Changes to a two-helix minibinder against a GatB/YqeY domain protein

The target is a GatB/YqeY domain-containing protein from Candidatus Uhrbacteria. Everything said here about structure and binding is computed; none of it has been measured in a laboratory.

Target sequence: MRLLRTALKNKQIDLMRELTEEDVLAVIRSQIKQSKDSIESFESANRNDLADKVKGELIFLERYLPAEMSDEDLEKTVREALALAGISAKVDMGRAMGAVMKAVAGKANGARVKAAVEHALE

Starting binder sequence: SSERERRKRELRREIQRAIIARRRAIRRAEAAGGGSSEEEEAVLRALSNLLRLLRAFLIVRAQ

Co-folded model of the target and the binder:
Amino acid sequence: MRLLRTALKNKQIDLMRELTEEDVLAVIRSQIKQSKDSIESFESANRNDLADKVKGELIFLERYLPAEMSDEDLEKTVREALALAGISAKVDMGRAMGAVMKAVAGKANGARVKAAVEHALE
Amino acid sequence: SSERERRKRELRREIQRAIIARRRAIRRAEAAGGGSSEEEEAVLRALSNLLRLLRAFLIVRAQ
């Protein structure tokens, strides 16, 4: 069942430590994507009872989720955060990620931030 | 406020437990070969509980 396989993607969250607020926001964004896929699968299987239940939950999650930063705003935020911290080299990737993740304040997931930081440090 | 931060921390712990519970339900459903409606409904119930907690977290965060 597609729902079961989609749920396994959340393995990337490190459950050996307490979840941070950023971790929870990442789970929410991942779950929204998975829920949309599940709705389509349930409707295709004539399980509209299950699809409607998931739709109800999805509406509330989407309403309260912070707006995602545009690619343009993310690039600007990354360059500003790196400049403020004095970071210009890929050897400092760990420091760069820390500074930028704080600056984006949950408006971009870690993968998007990492890609933007790697690009900025080219 | 400290009460809101306390509530957010409690919700984060509940969310972590719900993620673990959902993973366990998924493993049980996979072990049953994908043909067990009981195990698939347990996965859906675990999903519903996780979604409820995620919503509660967002509501508290927005206050």

How does the starting design sit? It is a 63-residue minibinder of two helices joined by a glycine-rich loop. In the model, helix 1 runs along the target's L15 to V24 stretch. There the binder's K8 forms a salt bridge with the target's E21, R12 hydrogen-bonds to the backbone of L19, and Q16 hydrogen-bonds to the backbone of L15 and R17. Helix 2 supplies most of the greasy contact: L54 meets V27, I28 and Q31, F57 lies on E21 and V24, and L58 reaches I28, L61, Y64 and L65. R61 adds a second salt bridge to E21.

Each round makes three changes at once to the reference, the best design so far, so a result belongs to the set. A set that does better becomes the new reference; otherwise the reference stays.

1. Does combining R13M, L51F and L58D sacrifice binding strength? In the reference, R13 on helix 1 only grazes the target's E18. On helix 2, L51 packs against Q31 and E57, and L58 fills the pocket lined by I28, L61, Y64 and L65. Result: Yes, predicted strength is heavily sacrificed, and the reference stays. The model finds no trustworthy placement for the variant, so there are no new contacts to read. A likely contributor is L58D, which puts a negative charge among mostly greasy target residues.

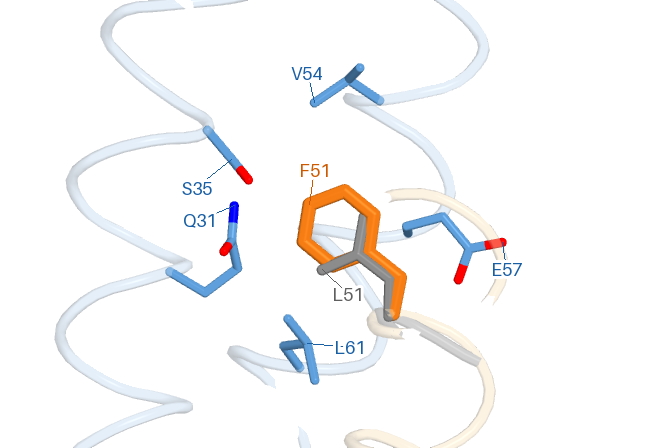
Close-up of L51F, laid onto the earlier design's pose, with target residues Q31, S35, V54, E57 and L61; old side chain gray, new one orange, target blue. The close-ups each come from a single predicted structure, whose polar contacts are dashed; the description keeps to bonds found in a majority of the models.

2. Is binding impaired by I19V, R23V and L54F together? On helix 1, I19 packs on the target's L15 and V27, while R23 lies on L15 and hydrogen-bonds to the backbone of K11. On helix 2, L54 covers V27, I28 and Q31. Result: No, it's preserved, as far as the prediction can tell, and the reference stays. V19 now touches its neighbors only lightly and V23 touches nothing steadily, but F54 keeps all of L54's contacts and adds L61. The larger ring's extra reach may offset the losses.

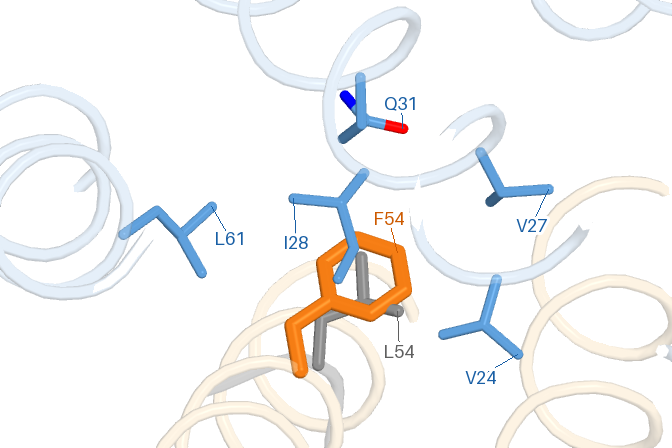
Close-up of L54F with target residues V24, V27, I28, Q31 and L61.

3. Would ordering R23H, I26A and L54W give me a better binder than I have now? R23 again offers its hydrogen bond to the backbone of K11 and its packing on L15. I26, further along helix 1, rests on the target's L8, and L54 sits over V27, I28 and Q31. Result: No, a much worse binder is predicted, and the reference stays. The modelled complex is too uncertain to supply contacts. Tryptophan is far bulkier than leucine and may not fit at 54, but the other two changes could matter as well.

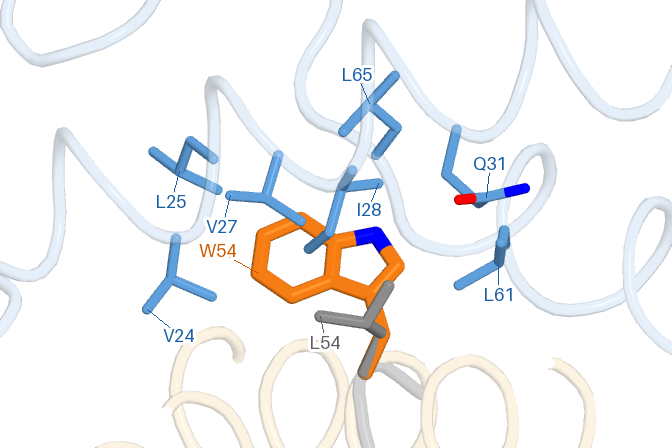
Close-up of L54W, laid onto the earlier design's pose, with target residues V24, L25, V27, I28, Q31, L61 and L65.

4. Would I26V, L58F and I59H strengthen how the binder grips the target? I26 packs on L8, L58 on I28, L61, Y64 and L65, and its helix 2 neighbor I59 on Y64. Result: No, the predicted grip weakens greatly, and the reference stays. Again no reliable pose emerges. Two of these changes stay hydrophobic, so greasiness alone does not seem to be enough; I59H also brings a more polar ring to a greasy contact, which may hurt.

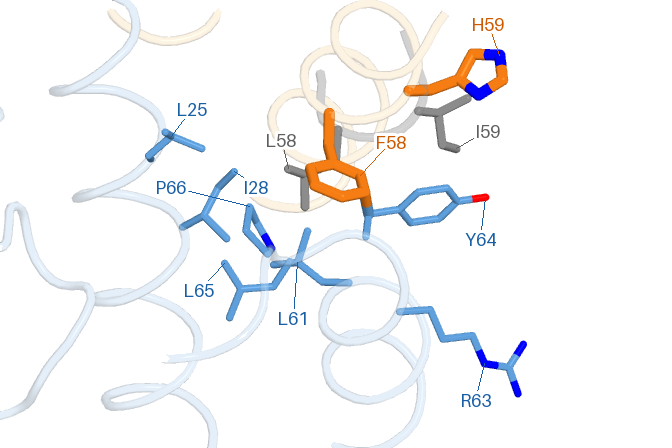
Close-up of L58F and I59H with target residues L25, I28, L61, R63, Y64, L65 and P66.

5. Does the set R12F, L44I and L58I sacrifice binding strength? R12 on helix 1 hydrogen-bonds to the backbone of the target's L19 and packs on T20 and V24. L44, early in helix 2, packs on L50, and L58 holds its four-residue patch. Result: Yes, much of the predicted strength is sacrificed, and the reference stays. F12 packs on L19, T20, E21 and V24 but cannot replace the arginine side chain's hydrogen bond. I44 moves to K53, and I58 keeps I28 and Y64 while losing L61 and L65. The lost contacts at 12 and 58 probably both count.

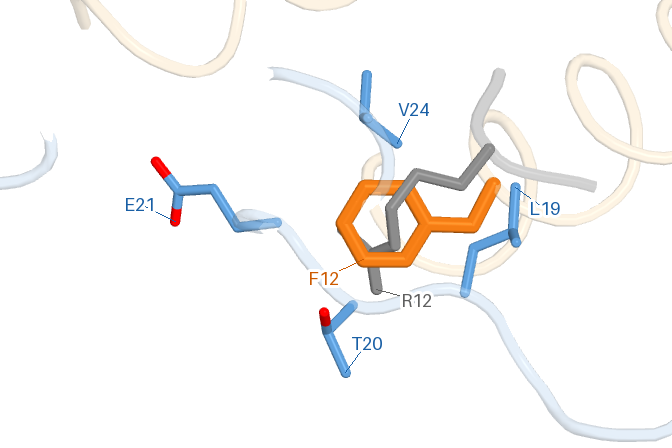
Close-up of R12F with target residues L19, T20, E21 and V24.

6. Is binding impaired by Q16R, A32S and R61L? Q16 hydrogen-bonds to the backbone of L15 and R17 and packs on L15 and L19. A32, at the end of helix 1, has no steady contact. R61, near the end of helix 2, pairs with E21 and packs on L25. Result: No, predicted binding is about the same, and the reference stays. R16 reproduces every contact of Q16, plausibly because it too is long and polar. S32 still touches nothing steadily. L61 gives up the salt bridge and packs on P66 instead.

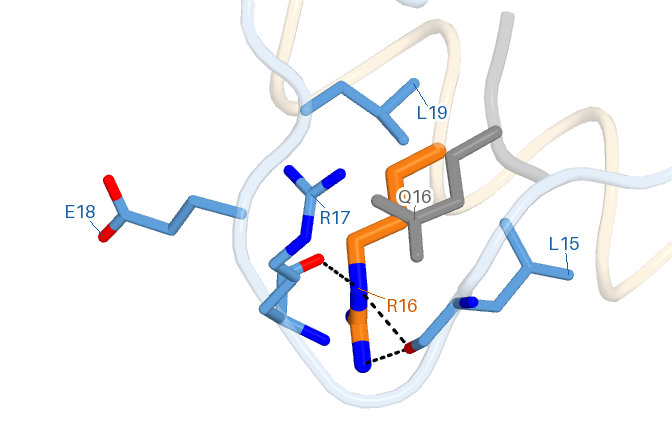
Close-up of Q16R with target residues L15, R17, E18 and L19.

7. Would ordering I19M, I20L and A29R give me a better binder than I have now? All three lie on helix 1. I19 packs on the target's L15 and V27, I20 packs on L15, and A29 makes no steady contact. Result: No, a roughly equivalent binder is expected, and the reference stays. The pose shifts: M19 keeps V27 but loses L15, and neither L20 nor R29 holds a steady contact. Since 19 and 20 remain hydrophobic, the exact shape there may matter little.

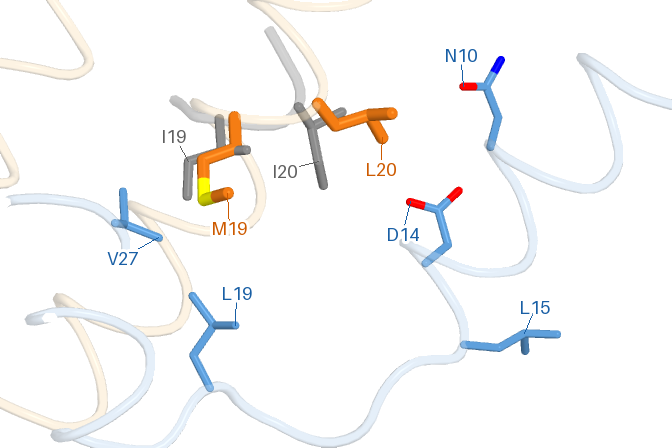
Close-up of I19M and I20L with target residues N10, D14, L15, L19 and V27.

8. Would R13I, R22L and F57I strengthen how the binder grips the target? On helix 1, R13 brushes E18 and R22 hydrogen-bonds to Q31. On helix 2, F57 lies against E21 and V24. Result: No, the grip is predicted to be far weaker, and the reference stays. No dependable pose comes back. The set removes two positive charges and an aromatic ring, any of which could contribute.

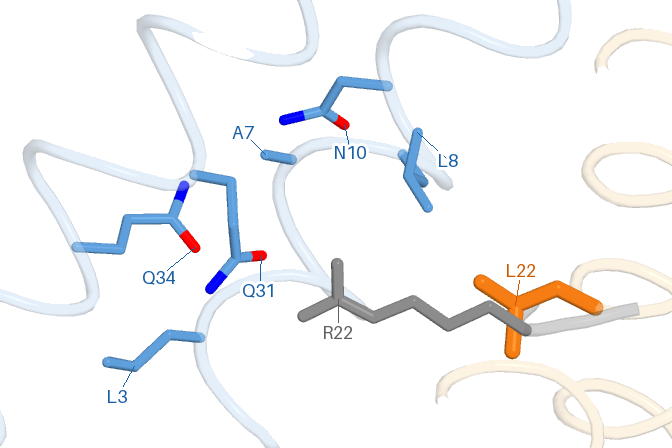
Close-up of R22L with target residues L3, A7, L8, N10, Q31 and Q34.

9. Does the set E40M, L47F and A62Y sacrifice binding strength? All three sit on helix 2. E40 lightly touches the target's M1 and L4, L47 packs on Q31, and A62 just reaches Y64. Result: Yes, some predicted strength is sacrificed, and the reference stays. M40 does pack on L4, and Y62 packs on P66, but F47 has only a light touch on Q31. The larger ring may fit less well there than leucine. New contacts evidently do not guarantee a gain.

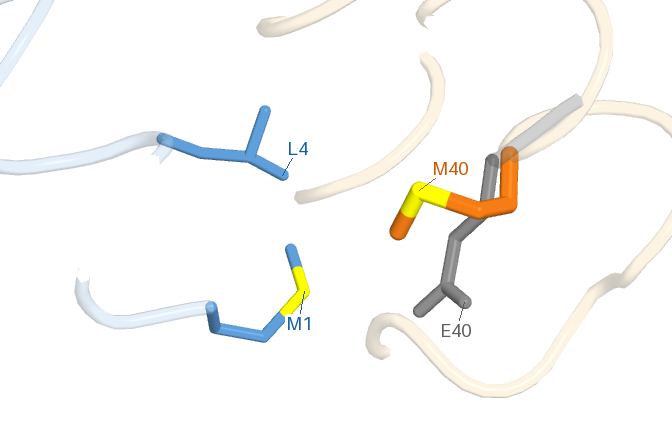
Close-up of E40M with target residues M1 and L4, the old binder laid onto the new pose.

10. Is binding impaired by Q16L, R55M and L58F? Q16 supplies hydrogen bonds to the backbone of L15 and R17, R55 on helix 2 packs on F60, and L58 fills its patch of I28, L61, Y64 and L65. Result: Yes, severely impaired by prediction, and the reference stays. The model gives no credible arrangement. Unlike glutamine or arginine, leucine at 16 cannot hydrogen-bond through its side chain, which is one plausible cost among three changes.

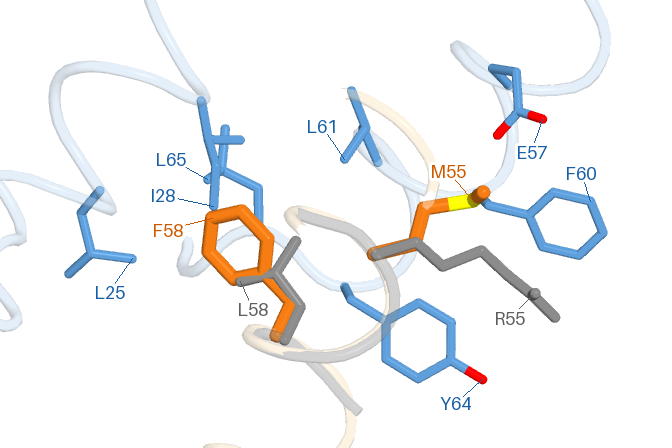
Close-up of L58F and R55M, laid onto the earlier design's pose, with target residues L25, I28, E57, F60, L61, Y64 and L65.

11. Would ordering E30R, L47T and L54R give me a better binder than I have now? E30, late in helix 1, has no steady contact. L47 packs on Q31, and L54 covers V27, I28 and Q31. Result: No, a far worse binder is predicted, and the reference stays. Here too the pose cannot be trusted. L54R sets a charged side chain against the greasy V27 and I28, a likely source of trouble.

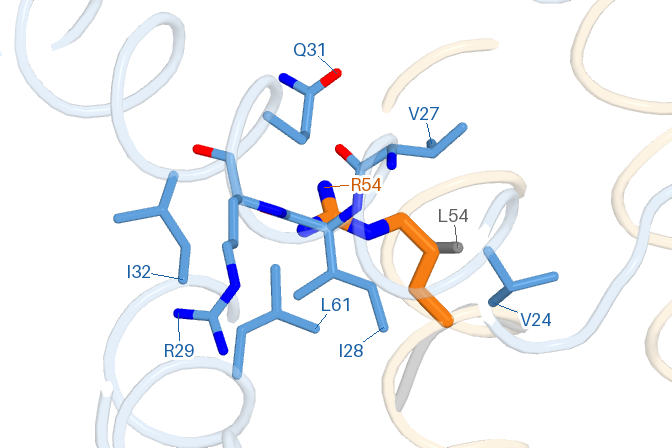
Close-up of L54R, laid onto the earlier design's pose, with target residues V24, V27, I28, R29, Q31, I32 and L61.

12. Would R22L, L54I and A62P strengthen how the binder grips the target? R22 hydrogen-bonds to Q31, L54 packs on V27, I28 and Q31, and A62 lightly touches Y64. Result: No, the predicted grip is much weaker, and the reference stays. L22 only skims L8 and Q31, I54 holds I28 and L61 but drops V27 and Q31, and P62 has no steady contact. The loss of R22's polar group may play a part, alongside the poorer coverage at 54.

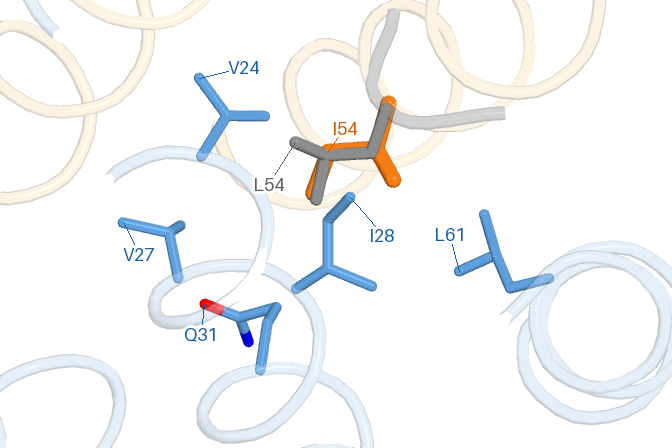
Close-up of L54I with target residues V24, V27, I28, Q31 and L61.

13. Does the set A29L, R55H and L58A sacrifice binding strength? A29 touches nothing steadily, R55 packs on F60, and L58 reaches I28, L61, Y64 and L65. Result: Yes, predicted strength is sacrificed, and the reference stays. L29 gains packing on R5 and H55 only skims F60 and L61. A58 retains Y64 alone, as might be expected from so small a side chain.

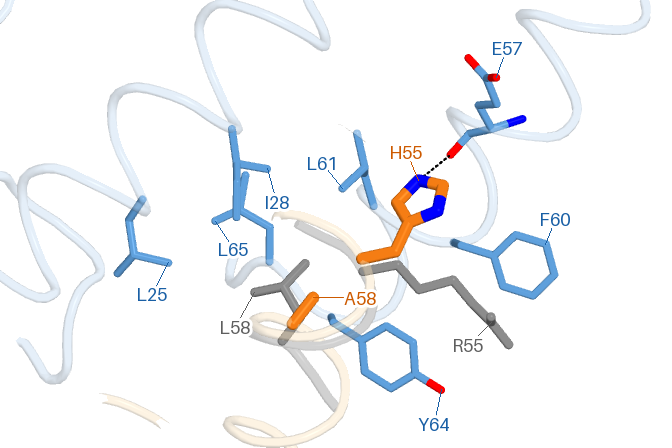
Close-up of L58A and R55H with target residues L25, I28, E57, F60, L61, Y64 and L65.

14. Is binding impaired by L44P, L54M and A56S? All are on helix 2: L44 packs on the target's L50, L54 on V27, I28 and Q31, and A56 has no steady contact. Result: Not at all; it's enhanced, according to the prediction, and this design becomes the reference. P44 and M54 keep the contacts of the residues they replace, and S56 still touches nothing steadily. Elsewhere R55 gains a salt bridge with E57, while I15, I19 and I26 each lose a contact. The contacts do not show which change helps, and proline within a helix is often disruptive, so L44P is no general recipe.

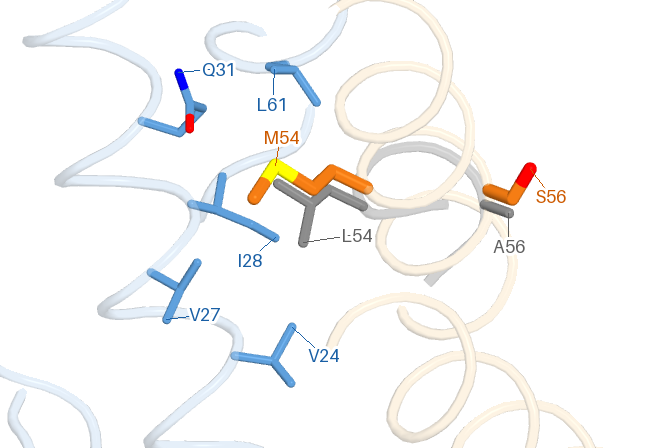
Close-up of L54M and A56S with target residues V24, V27, I28, Q31 and L61.

15. Would ordering R13Y, R23H and R61K give me a better binder than I have now? In the new reference, R13 forms a salt bridge with E18, R23 lightly touches K11 and L15, and R61 pairs with E21 while packing on L25. Result: No, a worse binder is predicted, and the reference stays. K61 keeps both of R61's contacts, but Y13 and H23 have none that are steady. Tyrosine lacks the positive charge needed to pair with E18, which probably accounts for part of the loss.

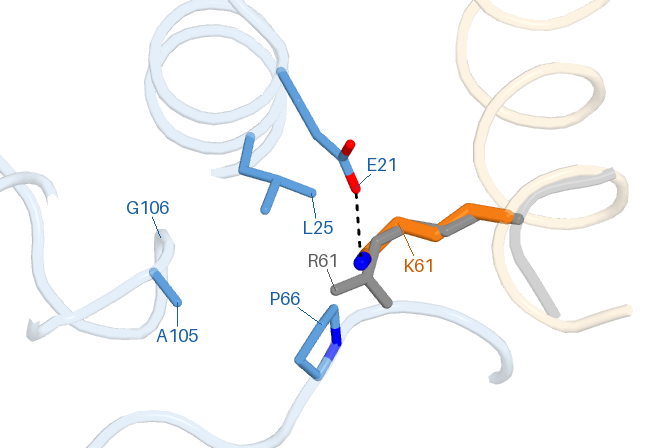
Close-up of R61K with target residues E21, L25, P66, A105 and G106.

16. Would R22H, E40L and S48M strengthen how the binder grips the target? R22 now only brushes Q31 and Q34, E40 has no steady contact, and S48 on helix 2 lightly touches K53. Result: Yes, it strengthens predicted binding, and this design becomes the reference. M48 packs on K53 and V54, H22 still brushes Q31, and L40 touches nothing steadily. I19, P44 and I59 also gain packing, on L15, F42 and Y64. Methionine's longer, greasier side chain plausibly helps at 48, though the round does not isolate it.

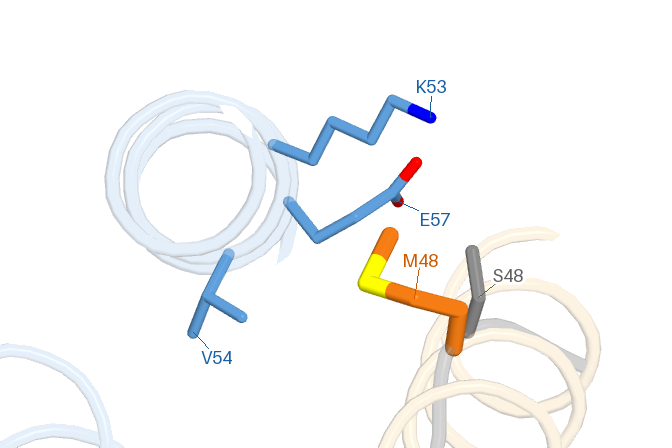
Close-up of S48M with target residues K53, V54 and E57.

17. Does the set I26Y, R52Q and F57N sacrifice binding strength? I26 just touches L3, R52 on helix 2 forms a salt bridge with E57, and F57 packs on E21 and V24. Result: Yes, predicted strength is heavily sacrificed, and the reference stays. No pose can be relied on. Glutamine has no charge with which to keep R52's salt bridge, and asparagine lacks the ring at 57; either could be costly.

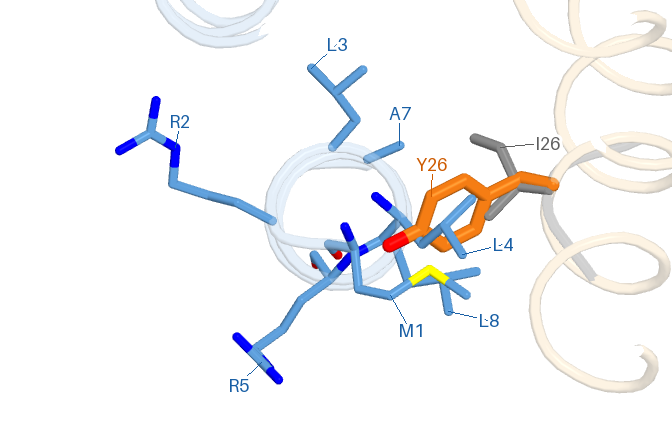
Close-up of I26Y, laid onto the earlier design's pose, with target residues M1, R2, L3, L4, R5, A7 and L8.

18. Is binding impaired by Q16N, L51M and M54F? Q16 hydrogen-bonds to the backbone of L15 and R17 and packs on L19, L51 packs on E57, and M54 covers V27, I28 and Q31. Result: Yes, impaired by prediction, and the reference stays. N16 keeps the hydrogen bond to R17's backbone but loses the one to L15's, perhaps because its side chain is shorter. M51 and F54 actually gain packing, while R13's salt bridge with E18 disappears.

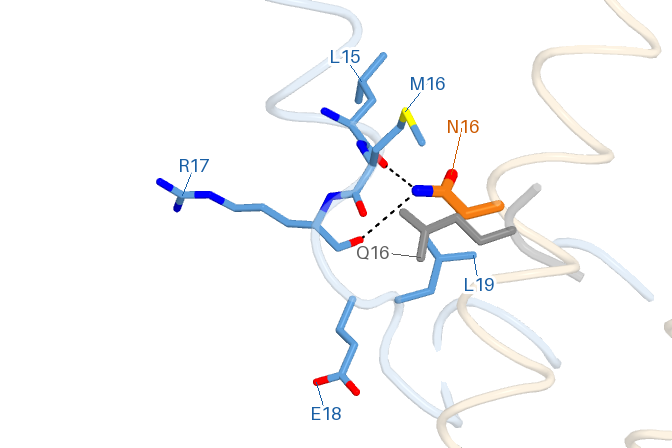
Close-up of Q16N with target residues L15, M16, R17, E18 and L19.

The best design overall is therefore the one from round 16. It carries L44P, L54M, A56S, R22H, E40L and S48M, and its binding is predicted to be far better than the starting design's.

Final binder sequence: SSERERRKRELRREIQRAIIAHRRAIRRAEAAGGGSSEELEAVPRALMNLLRLMRSFLIVRAQ

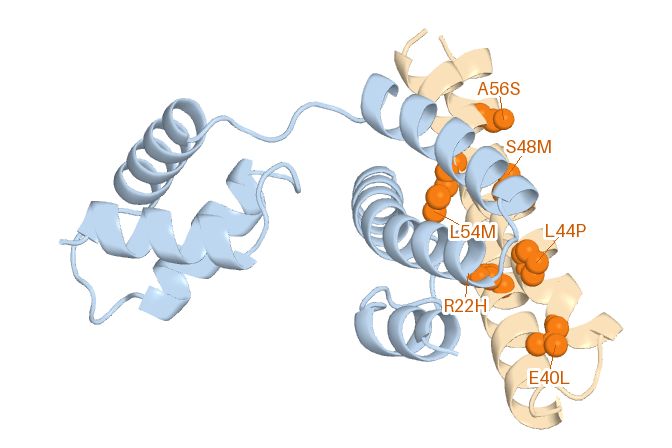
The whole final complex, with the target pale blue, the binder pale orange, and side chains that differ from the start shown as orange spheres.

What does this target want from a binder? The predictions favor a greasy ridge on helix 2, flanked by polar and charged contacts. At 58, keep leucine: aspartate, phenylalanine, isoleucine and alanine all appear in losing sets. At 57, keep phenylalanine against E21 and V24, since sets with isoleucine or asparagine do much worse. Position 54 wants an unbranched or otherwise well-fitting hydrophobic side chain. Methionine sits in a winning set and phenylalanine has mixed results, while sets with tryptophan, isoleucine or arginine fall far behind. At 48, methionine is a promising way to cover K53 and V54.

On helix 1, position 16 favors a long side chain that can hydrogen-bond to the target's backbone: glutamine works and arginine holds level, but sets with asparagine or leucine lose. Arginine at 12 is worth keeping for its bond to L19's backbone. Arginines at 13 and 52 suit the acidic E18 and E57, and every set that replaces either one does worse. The partnership between R61 and E21 looks less essential, because a set with leucine there holds level. Position 19 also tolerates valine or methionine.

What should be avoided? Above all, charge in the greasy patches facing 54 and 58, and loss of the charged or hydrogen-bonding groups at 12, 13, 16 and 52. Extra contacts alone are a poor guide, as rounds 9 and 18 show. Because every round combines three changes, these lessons remain inferences, and testing the changes singly would sharpen them.